# Fitting a nanobody to a greasy strand face ringed by lysines

The target is the putative F0F1-type ATP synthase epsilon subunit from Carsonella ruddii, possibly one domain of it. The site poses a mixed chemical problem. Its center is a sheet surface rich in aromatic and aliphatic side chains, which wants to be covered by nonpolar groups. Around that lie lysines, a glutamate and exposed backbone, which want charge partners or hydrogen bonds. A binder has to serve both without burying polar groups unpaired.

Everything here is computed: each ranking comes from scoring interfaces in predicted structures, and no binding has been measured.

Target sequence: MKIYIFSENNFFKLENLIIVKIFFKNKSFQIMNNYVPTIGNIDFLFFNLKNKFYKIKLKNSFFVQKKKELKIICDNYEFL

Starting nanobody, numbered sequentially along the chain: EVQLVESGGGLVQAGGSLRLSCVASGIIIGNDLMAWYRQPPGNERDWVATILGDNPSYADSVKGRFTVSRDNAKNTLYLQMNSLEPEDTATYYCWDGKRNIWGQGTLVTVSS

The predicted pose of the binder on its target:
């Protein structure tokens, strides 16, 4: 699974993500590759990369998910 | 103060190779989000490669030719560039994604 993060200053891509979960207002769900194209709000992004777990706090953020791609637009972000 | 300093740029013929270095001072880059960008002459800055922990990601235009890596003992980020093409001509910038800090850039010129 690929994630594109678009912040105020930059964009970048992360590849080969396993187990991607999004959180908004204390509710979460796991992103699946075969979901119908979806847009939603997001506060936190949780994912697994090569046996490491990452959590990103996102400010004023929304996501667009289509197939194997997750695009996040945010003001800024912070790795926790 | 915190700085990222790129080096290793220069003039190279098409098909050649270069290795860029980005030495960090004032911080320890560890497993943090780091990336390489490039700005071709007269164009906007483009994303090239990202590394987070030990996981690299690449723009489609460089995949298979470029390799991003880091050496934590030397607090240094690397970009190995192989099979260079004239379209790779650009100023290459190192970026610390955790702190949003940029290097000053190193010029790479690829001649036909």

In the starting model, binder L52 sits in CDR2 over target L14, F47, L49, Y54 and F79, while L33 of CDR1 covers F12 and F79. W95 of CDR3 lies against N10, F12 and Y77. Framework W47 covers F11, F12 and K13. Around the rim, the N55 and S57 side chains hydrogen-bond to target backbone at K13 and E15, and K63 forms a salt bridge with E15. This design is the first reference.

## 1. T50A/D54S/S57F

This variant makes three swaps in CDR2, and it ranks far worse, so the reference stands. In the reference, S57 hydrogen-bonds through its side chain to the backbone of K13 and E15, while T50 and D54 make only light contact, T50 with F12, K13 and L14 and D54 with K50. The variant yields no trustworthy arrangement of the two chains. Phenylalanine cannot replace serine's hydrogen bonds, which may contribute, but the three swaps are not separated.

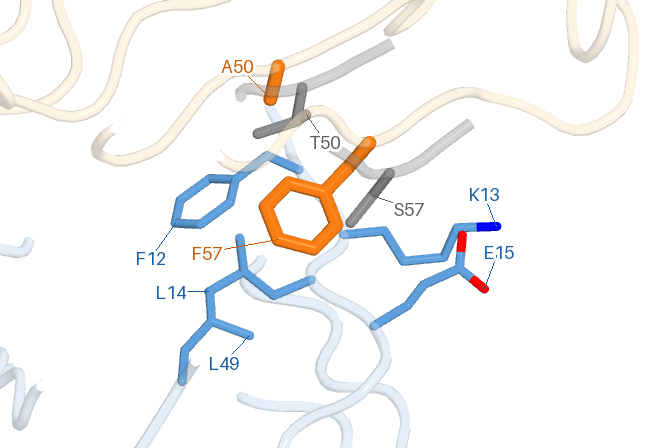
Close-up of S57F and T50A, with the old side chains gray, the new ones orange and target residues F12, K13, L14, E15 and L49 blue. Only one of the repeated predictions is pictured each time, with dashes for its possible hydrogen bonds; some don't hold up in repeat predictions, and the text doesn't count them.

## 2. G53S

G53 is in CDR2, where it grazes target Y54. Replacing it with serine leaves the ranking about the same, and the reference is kept. S53 touches Y54 just as lightly as glycine did. A small hydroxyl that finds no new partner probably has little to offer here.

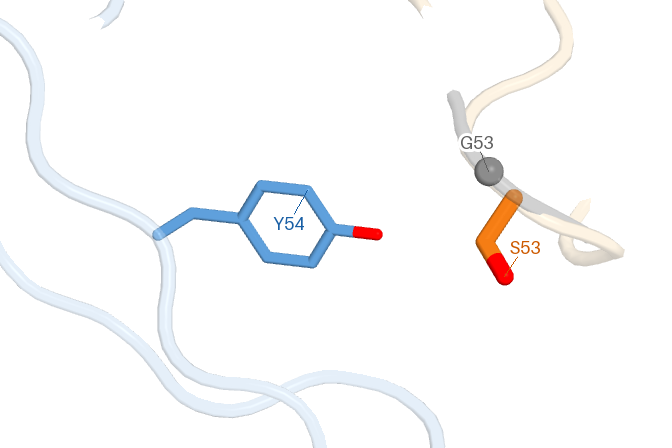
Close-up of G53S beside target residue Y54.

## 3. L52I

This swap exchanges one aliphatic side chain for its isomer at the center of CDR2. The variant ranks better and becomes the reference. L52 covers L14, F47, L49, Y54 and F79; I52 keeps F47, Y54 and F79 but gives up close packing on L14 and L49. The contact list therefore shrinks, and it does not explain the predicted gain. Isoleucine's different branching may simply suit the surface better.

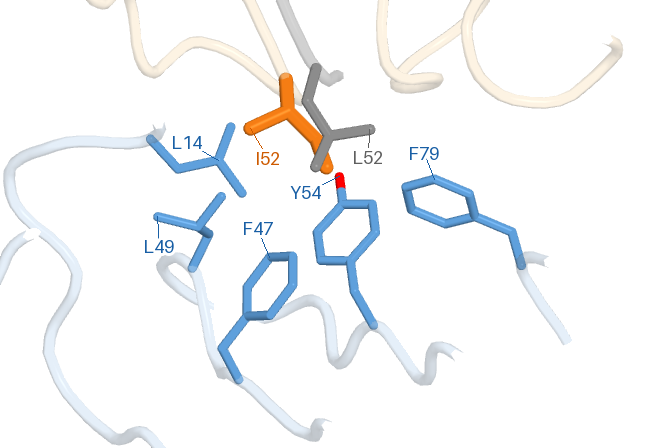
Close-up of L52I over target residues L14, F47, L49, Y54 and F79.

## 4. I52W

The same position now takes tryptophan, a much larger aromatic. The predicted loss is large, and the reference keeps I52. Isoleucine rests on F47, Y54 and F79, but with tryptophan the model no longer settles on a reliable way to dock. The surroundings are nonpolar enough for an indole, so size is the likelier problem.

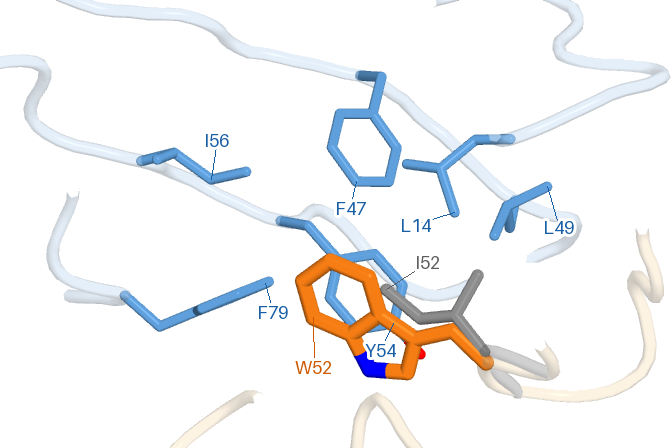
Close-up of I52W, the variant laid onto the earlier design's pose, with target residues L14, F47, L49, Y54, I56 and F79.

## 5. N31T

N31 lies in CDR1, packed on target K52, with its backbone hydrogen-bonded to Y54. Swapping it for threonine changes the ranking hardly at all, so the reference is unchanged. T31 loses the packing on K52 but keeps the backbone bond, which does not depend on the side chain in any direct way. Elsewhere, binder D54 gains a salt bridge with K50. These small shifts may roughly cancel.

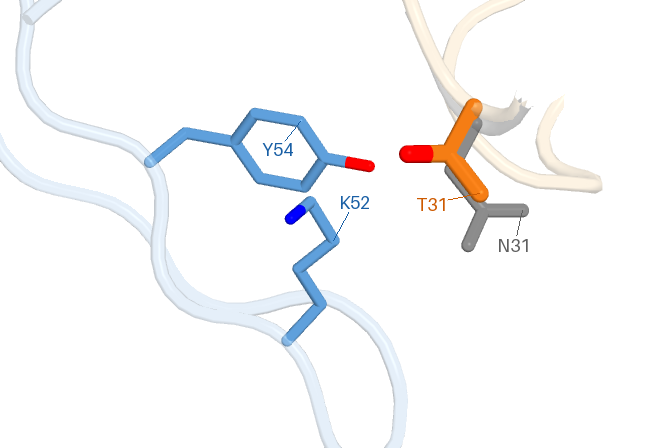
Close-up of N31T beside target residues K52 and Y54.

## 6. Y58M/G97I/K98Y

One swap falls in CDR2 and two in CDR3. Together they rank far worse, and the reference remains. Beforehand, all three residues touch the target only lightly: Y58 at K13 and E15, G97 at Y77 and F79, K98 at F79. Afterward there is no dependable interface to read. Adding bulk at G97, close to two aromatic rings, is a plausible cause, though this variant cannot isolate it.

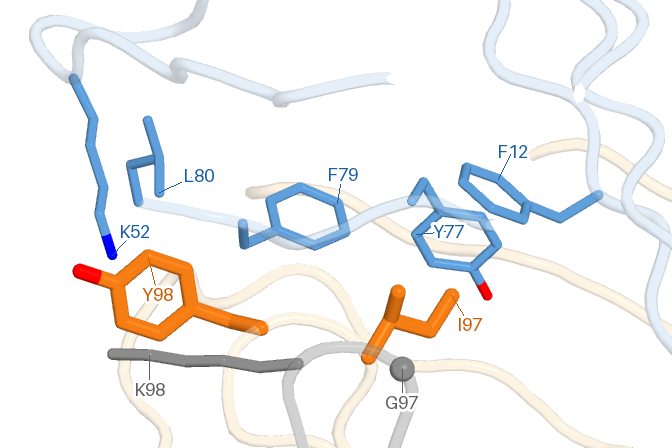
Close-up of G97I and K98Y near target residues F12, K52, Y77, F79 and L80.

## 7. L33G

Here CDR1 loses a whole side chain: L33, which covers F12 and F79, becomes glycine. The variant ranks far worse, and the reference retains leucine. The predicted complex loses its definition altogether. With a single swap, the inference is fairly direct: glycine leaves nothing to cover two aromatic residues that leucine had shielded.

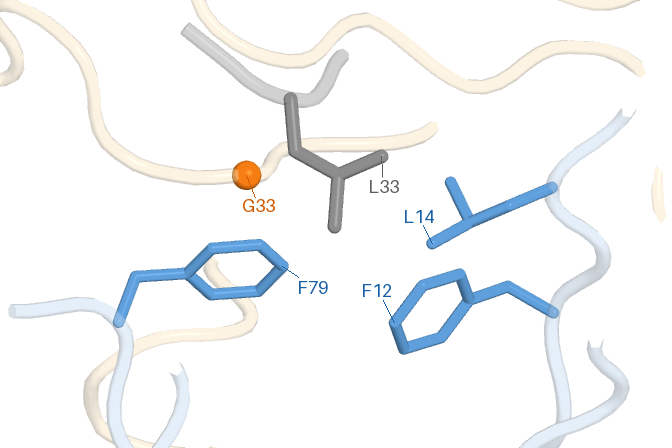
Close-up of L33G at target residues F12, L14 and F79.

## 8. N31Q/N55T/S57D

This variant changes one CDR1 residue and two in CDR2. It falls far down the ranking, leaving the reference as it was. N55 packs on L49 and its side chain hydrogen-bonds to the backbone of E15; S57 bonds to the backbone of K13 and E15. No convincing pose survives the swaps. An aspartate at 57 would bring negative charge toward E15, a likely source of repulsion, but N31Q and N55T could also contribute.

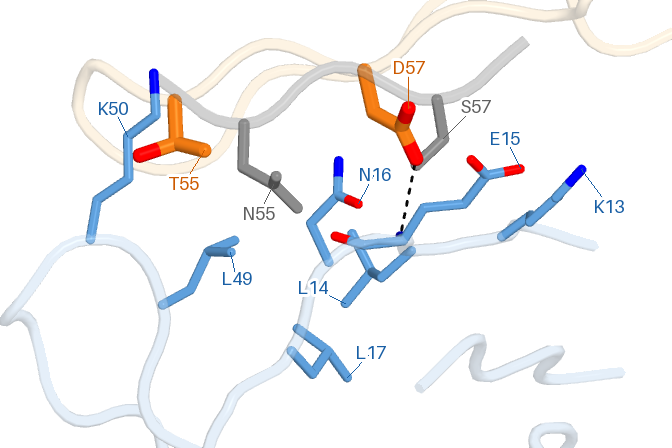
Close-up of S57D and N55T near target residues K13, L14, E15, N16, L17, L49 and K50.

## 9. G97M

G97 in CDR3, which lightly touches Y77 and F79, is swapped for methionine. The result ranks far worse, and glycine stays in the reference. The model again fails to place the binder with confidence. Methionine is nonpolar, like its surroundings, so polarity is an unlikely culprit; the loop may lack room for a side chain here.

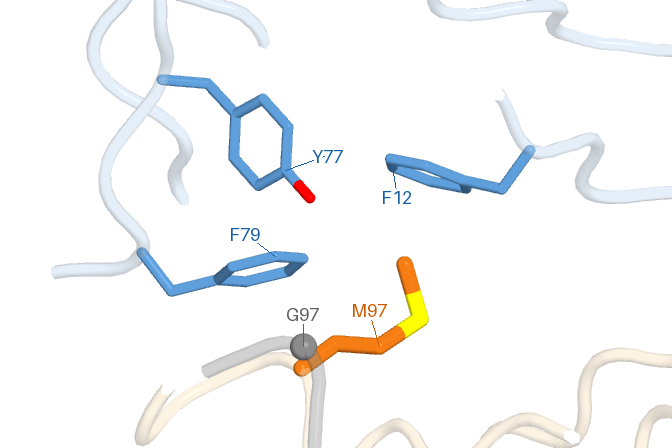
Close-up of G97M beside target residues F12, Y77 and F79.

## 10. I52Y/S57H/K98R

Two CDR2 swaps are combined with one in CDR3. The combination brings a large predicted loss, so the reference holds. I52 had covered F47, Y54 and F79, S57 had bonded to the backbone of K13 and E15, and K98 had only brushed F79. None of this can be traced in the variant, whose pose is unreliable. A bulky tyrosine in place of isoleucine is one suspect, not a proven cause.

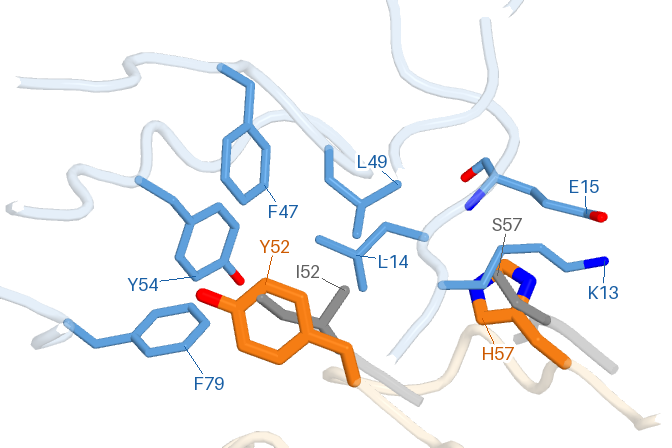
Close-up of I52Y and S57H near target residues K13, L14, E15, F47, L49, Y54 and F79.

## 11. T50N/D54S/N55S

Three neighboring CDR2 positions change at once. The variant ranks better and takes over as the reference. N50 now packs on F12, and its side chain hydrogen-bonds to the backbone of K13, where T50 made only light contact. The backbone of S54 bonds to K50. S55 stays on L49 but loses the side-chain bond to the backbone of E15, while S57 trades its own bond there for one to the E15 side chain and packs on K13. W47 loses F12 and I52 loses F47. Asparagine's amide, able to pair with exposed backbone, may help, but credit belongs to the set.

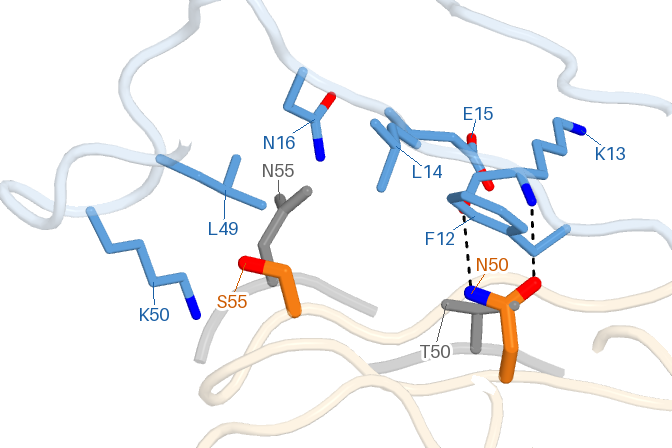
Close-up of N55S and T50N near target residues F12, K13, L14, E15, N16, L49 and K50.

## 12. G53D

Position 53 now receives an aspartate. This variant ranks better, and D53 enters the reference. Glycine grazed Y54; aspartate packs on both L49 and Y54. Around it, the backbone of N31 bonds to Y54, I52 regains L49, and the S55 side chain bonds to the backbone of E15, at the cost of S55's packing on L49 and S57's bond to the backbone of K13. A negative charge near the lysine-rich edge around K50 and K52 plausibly suits the site, although no salt bridge appears.

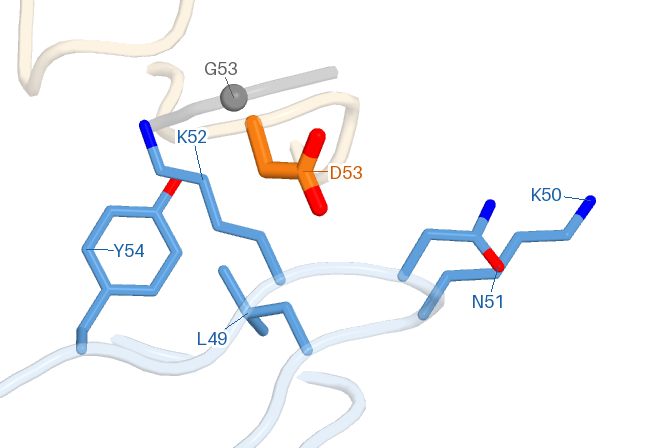
Close-up of G53D near target residues L49, K50, N51, K52 and Y54.

## 13. N31T

Threonine returns to position 31, now against the changed CDR2. The ranking again stays about level, and the reference keeps N31. T31 retains the backbone hydrogen bond to Y54 and adds side-chain bonds to K52 and Y54; the backbone of D53 also bonds to Y54. More hydrogen bonds do not bring a predicted gain, perhaps because this polar edge is open to water.

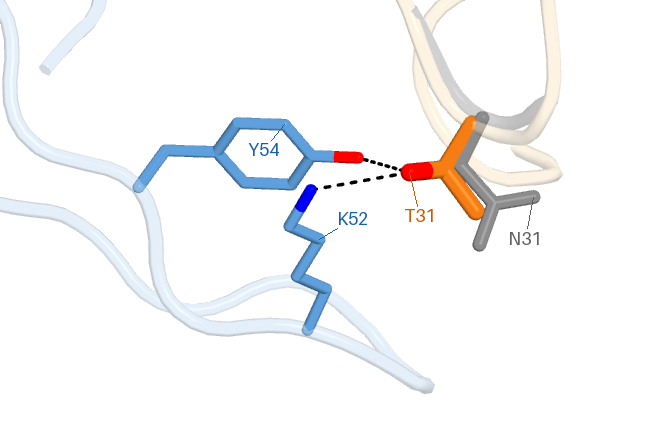
Close-up of N31T beside target residues K52 and Y54.

## 14. G97E

G97, whose backbone hydrogen-bonds to Y77, is swapped for glutamate. The variant ranks far worse, and the reference is not replaced. Yet E97 packs on Y77 and F79 and hydrogen-bonds to Y77 through its side chain. S57 regains its bond to the backbone of K13, while I52 loses L14 and L49. The contacts do not account for so large a loss; a charged group against aromatic residues may be poorly paid for.

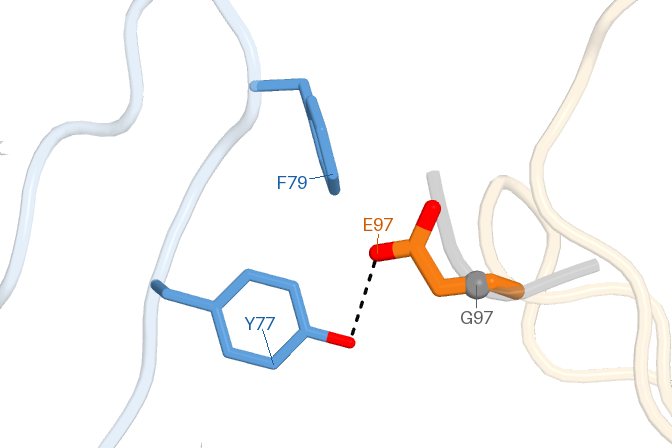
Close-up of G97E beside target residues Y77 and F79.

## 15. N50T/D53S/S55D

All three swaps lie in CDR2, and the variant ranks far worse, so the reference survives intact. Before them, N50 packs on F12 and bonds to the backbone of K13, D53 packs on L49 and Y54, and S55 bonds to N16 and the backbone of E15. Afterward the docking is too uncertain to interpret. Aspartate at 55 would set negative charge near E15, which may repel it, but the other swaps remove favorable contacts too.

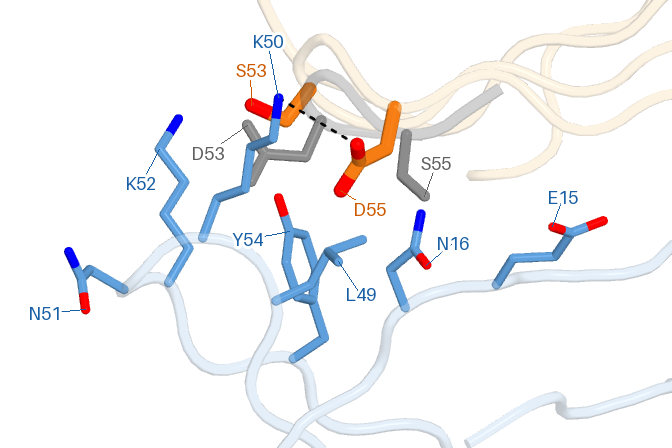
Close-up of D53S and S55D near target residues E15, N16, L49, K50, N51, K52 and Y54.

## 16. N31T/P56T/K98V

One swap is made in each CDR. The variant ranks better and becomes the reference. T31 adds a side-chain hydrogen bond to Y54 beside the existing backbone one, T56 touches E15 as lightly as P56 did, and V98 packs on F79 as K98 did. Since N31T alone made no difference in this same background, the gain probably needs P56T, K98V or the combination. Valine's nonpolar side chain is a natural match for F79, but its share is not isolated.

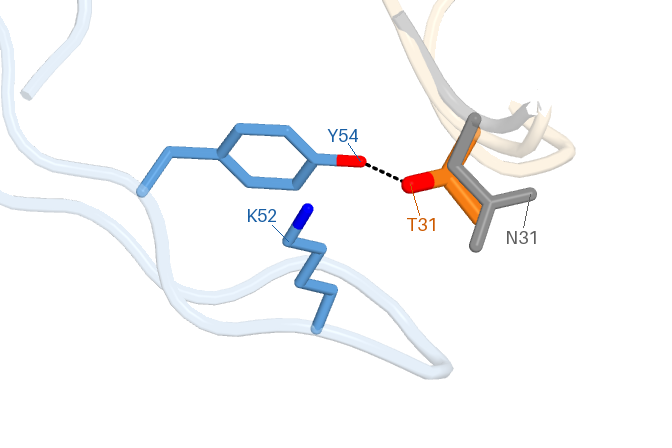
Close-up of N31T beside target residues K52 and Y54.

## 17. T31S

T31 is trimmed to serine, which keeps the hydroxyl and drops a methyl group. The ranking is about the same, and T31 remains in the reference. S31 bonds through its side chain to K52 and Y54 and still holds Y54 through its backbone; the backbone of D53 joins in as well. Both residues carry a hydroxyl, which probably explains why they are interchangeable here.

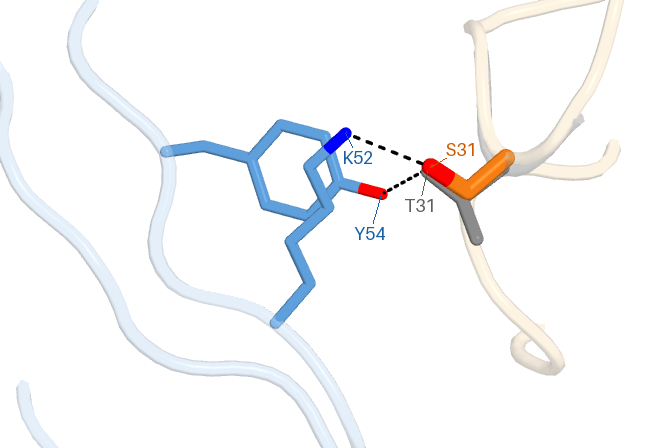
Close-up of T31S beside target residues K52 and Y54.

## 18. I52H

Isoleucine at the center of CDR2 gives way to histidine. The variant ranks far worse, and the reference keeps I52. Isoleucine covers L14, F47, L49, Y54 and F79; histidine packs only on L14 and L49 and bonds to the backbone of E15. The whole pose shifts: D32 forms a salt bridge with K52, but L33 no longer covers F12. Histidine is more polar than isoleucine and likely a poorer cover for this greasy patch.

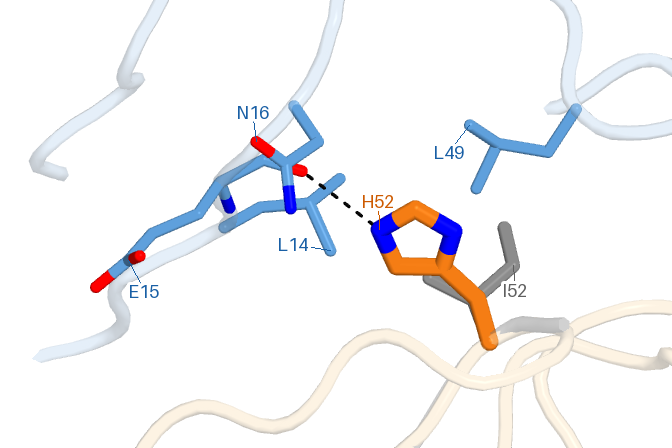
Close-up of I52H, the old binder laid onto the new pose, with target residues L14, E15, N16 and L49.

## The best design

The best design is the variant from trial 16. It carries N31T, T50N, L52I, G53D, D54S, N55S, P56T and K98V, and ranks far better than the start, with a confidently predicted interface.

Final sequence: EVQLVESGGGLVQAGGSLRLSCVASGIIIGTDLMAWYRQPPGNERDWVANIIDSSTSYADSVKGRFTVSRDNAKNTLYLQMNSLEPEDTATYYCWDGVRNIWGQGTLVTVSS

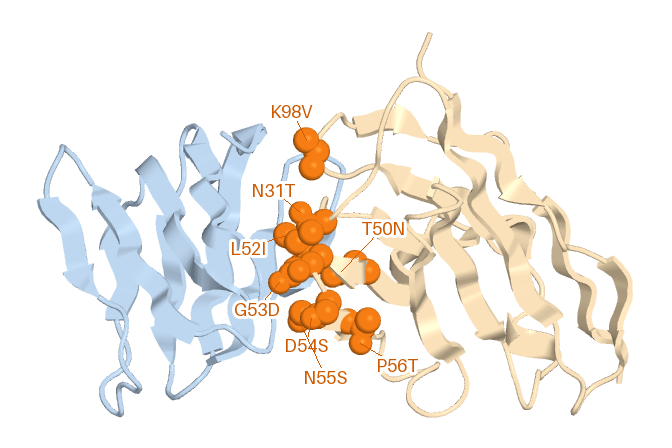
The whole final complex, target pale blue and binder pale orange, with the side chains that differ from the start as orange spheres.

## What this target wants from a binder

The predictions favor a compact nonpolar core. Position 52 is best filled by isoleucine: leucine ranks lower, tryptophan and histidine fail alone, and tyrosine fails in company. Position 33 needs a nonpolar side chain such as leucine over F12 and F79, since glycine fails there. W95 packs on N10, F12 and Y77, and W47 on F11 and K13, but neither is tested.

Around that core, small polar groups seem to work best. Asparagine at 50 and serine at 55 appear in a better-ranked set and reach the target's backbone. Aspartate at 53 is supported by a swap of its own, whereas serine there adds nothing over glycine. Serine at 57 is a sensible default, because phenylalanine, aspartate and histidine all occur in failed sets, though never alone. Position 31 tolerates asparagine, threonine or serine.

In CDR3, glycine at 97 looks close to essential: methionine and glutamate each fail alone, and isoleucine fails within a set. Valine at 98 is promising against F79, but unproven by itself.

What to avoid, then, is bulk or polarity at 52, any side chain at 97, and, more tentatively, negative charge at 55 or 57, near E15. Negative charge looks better placed at 53, toward the lysines.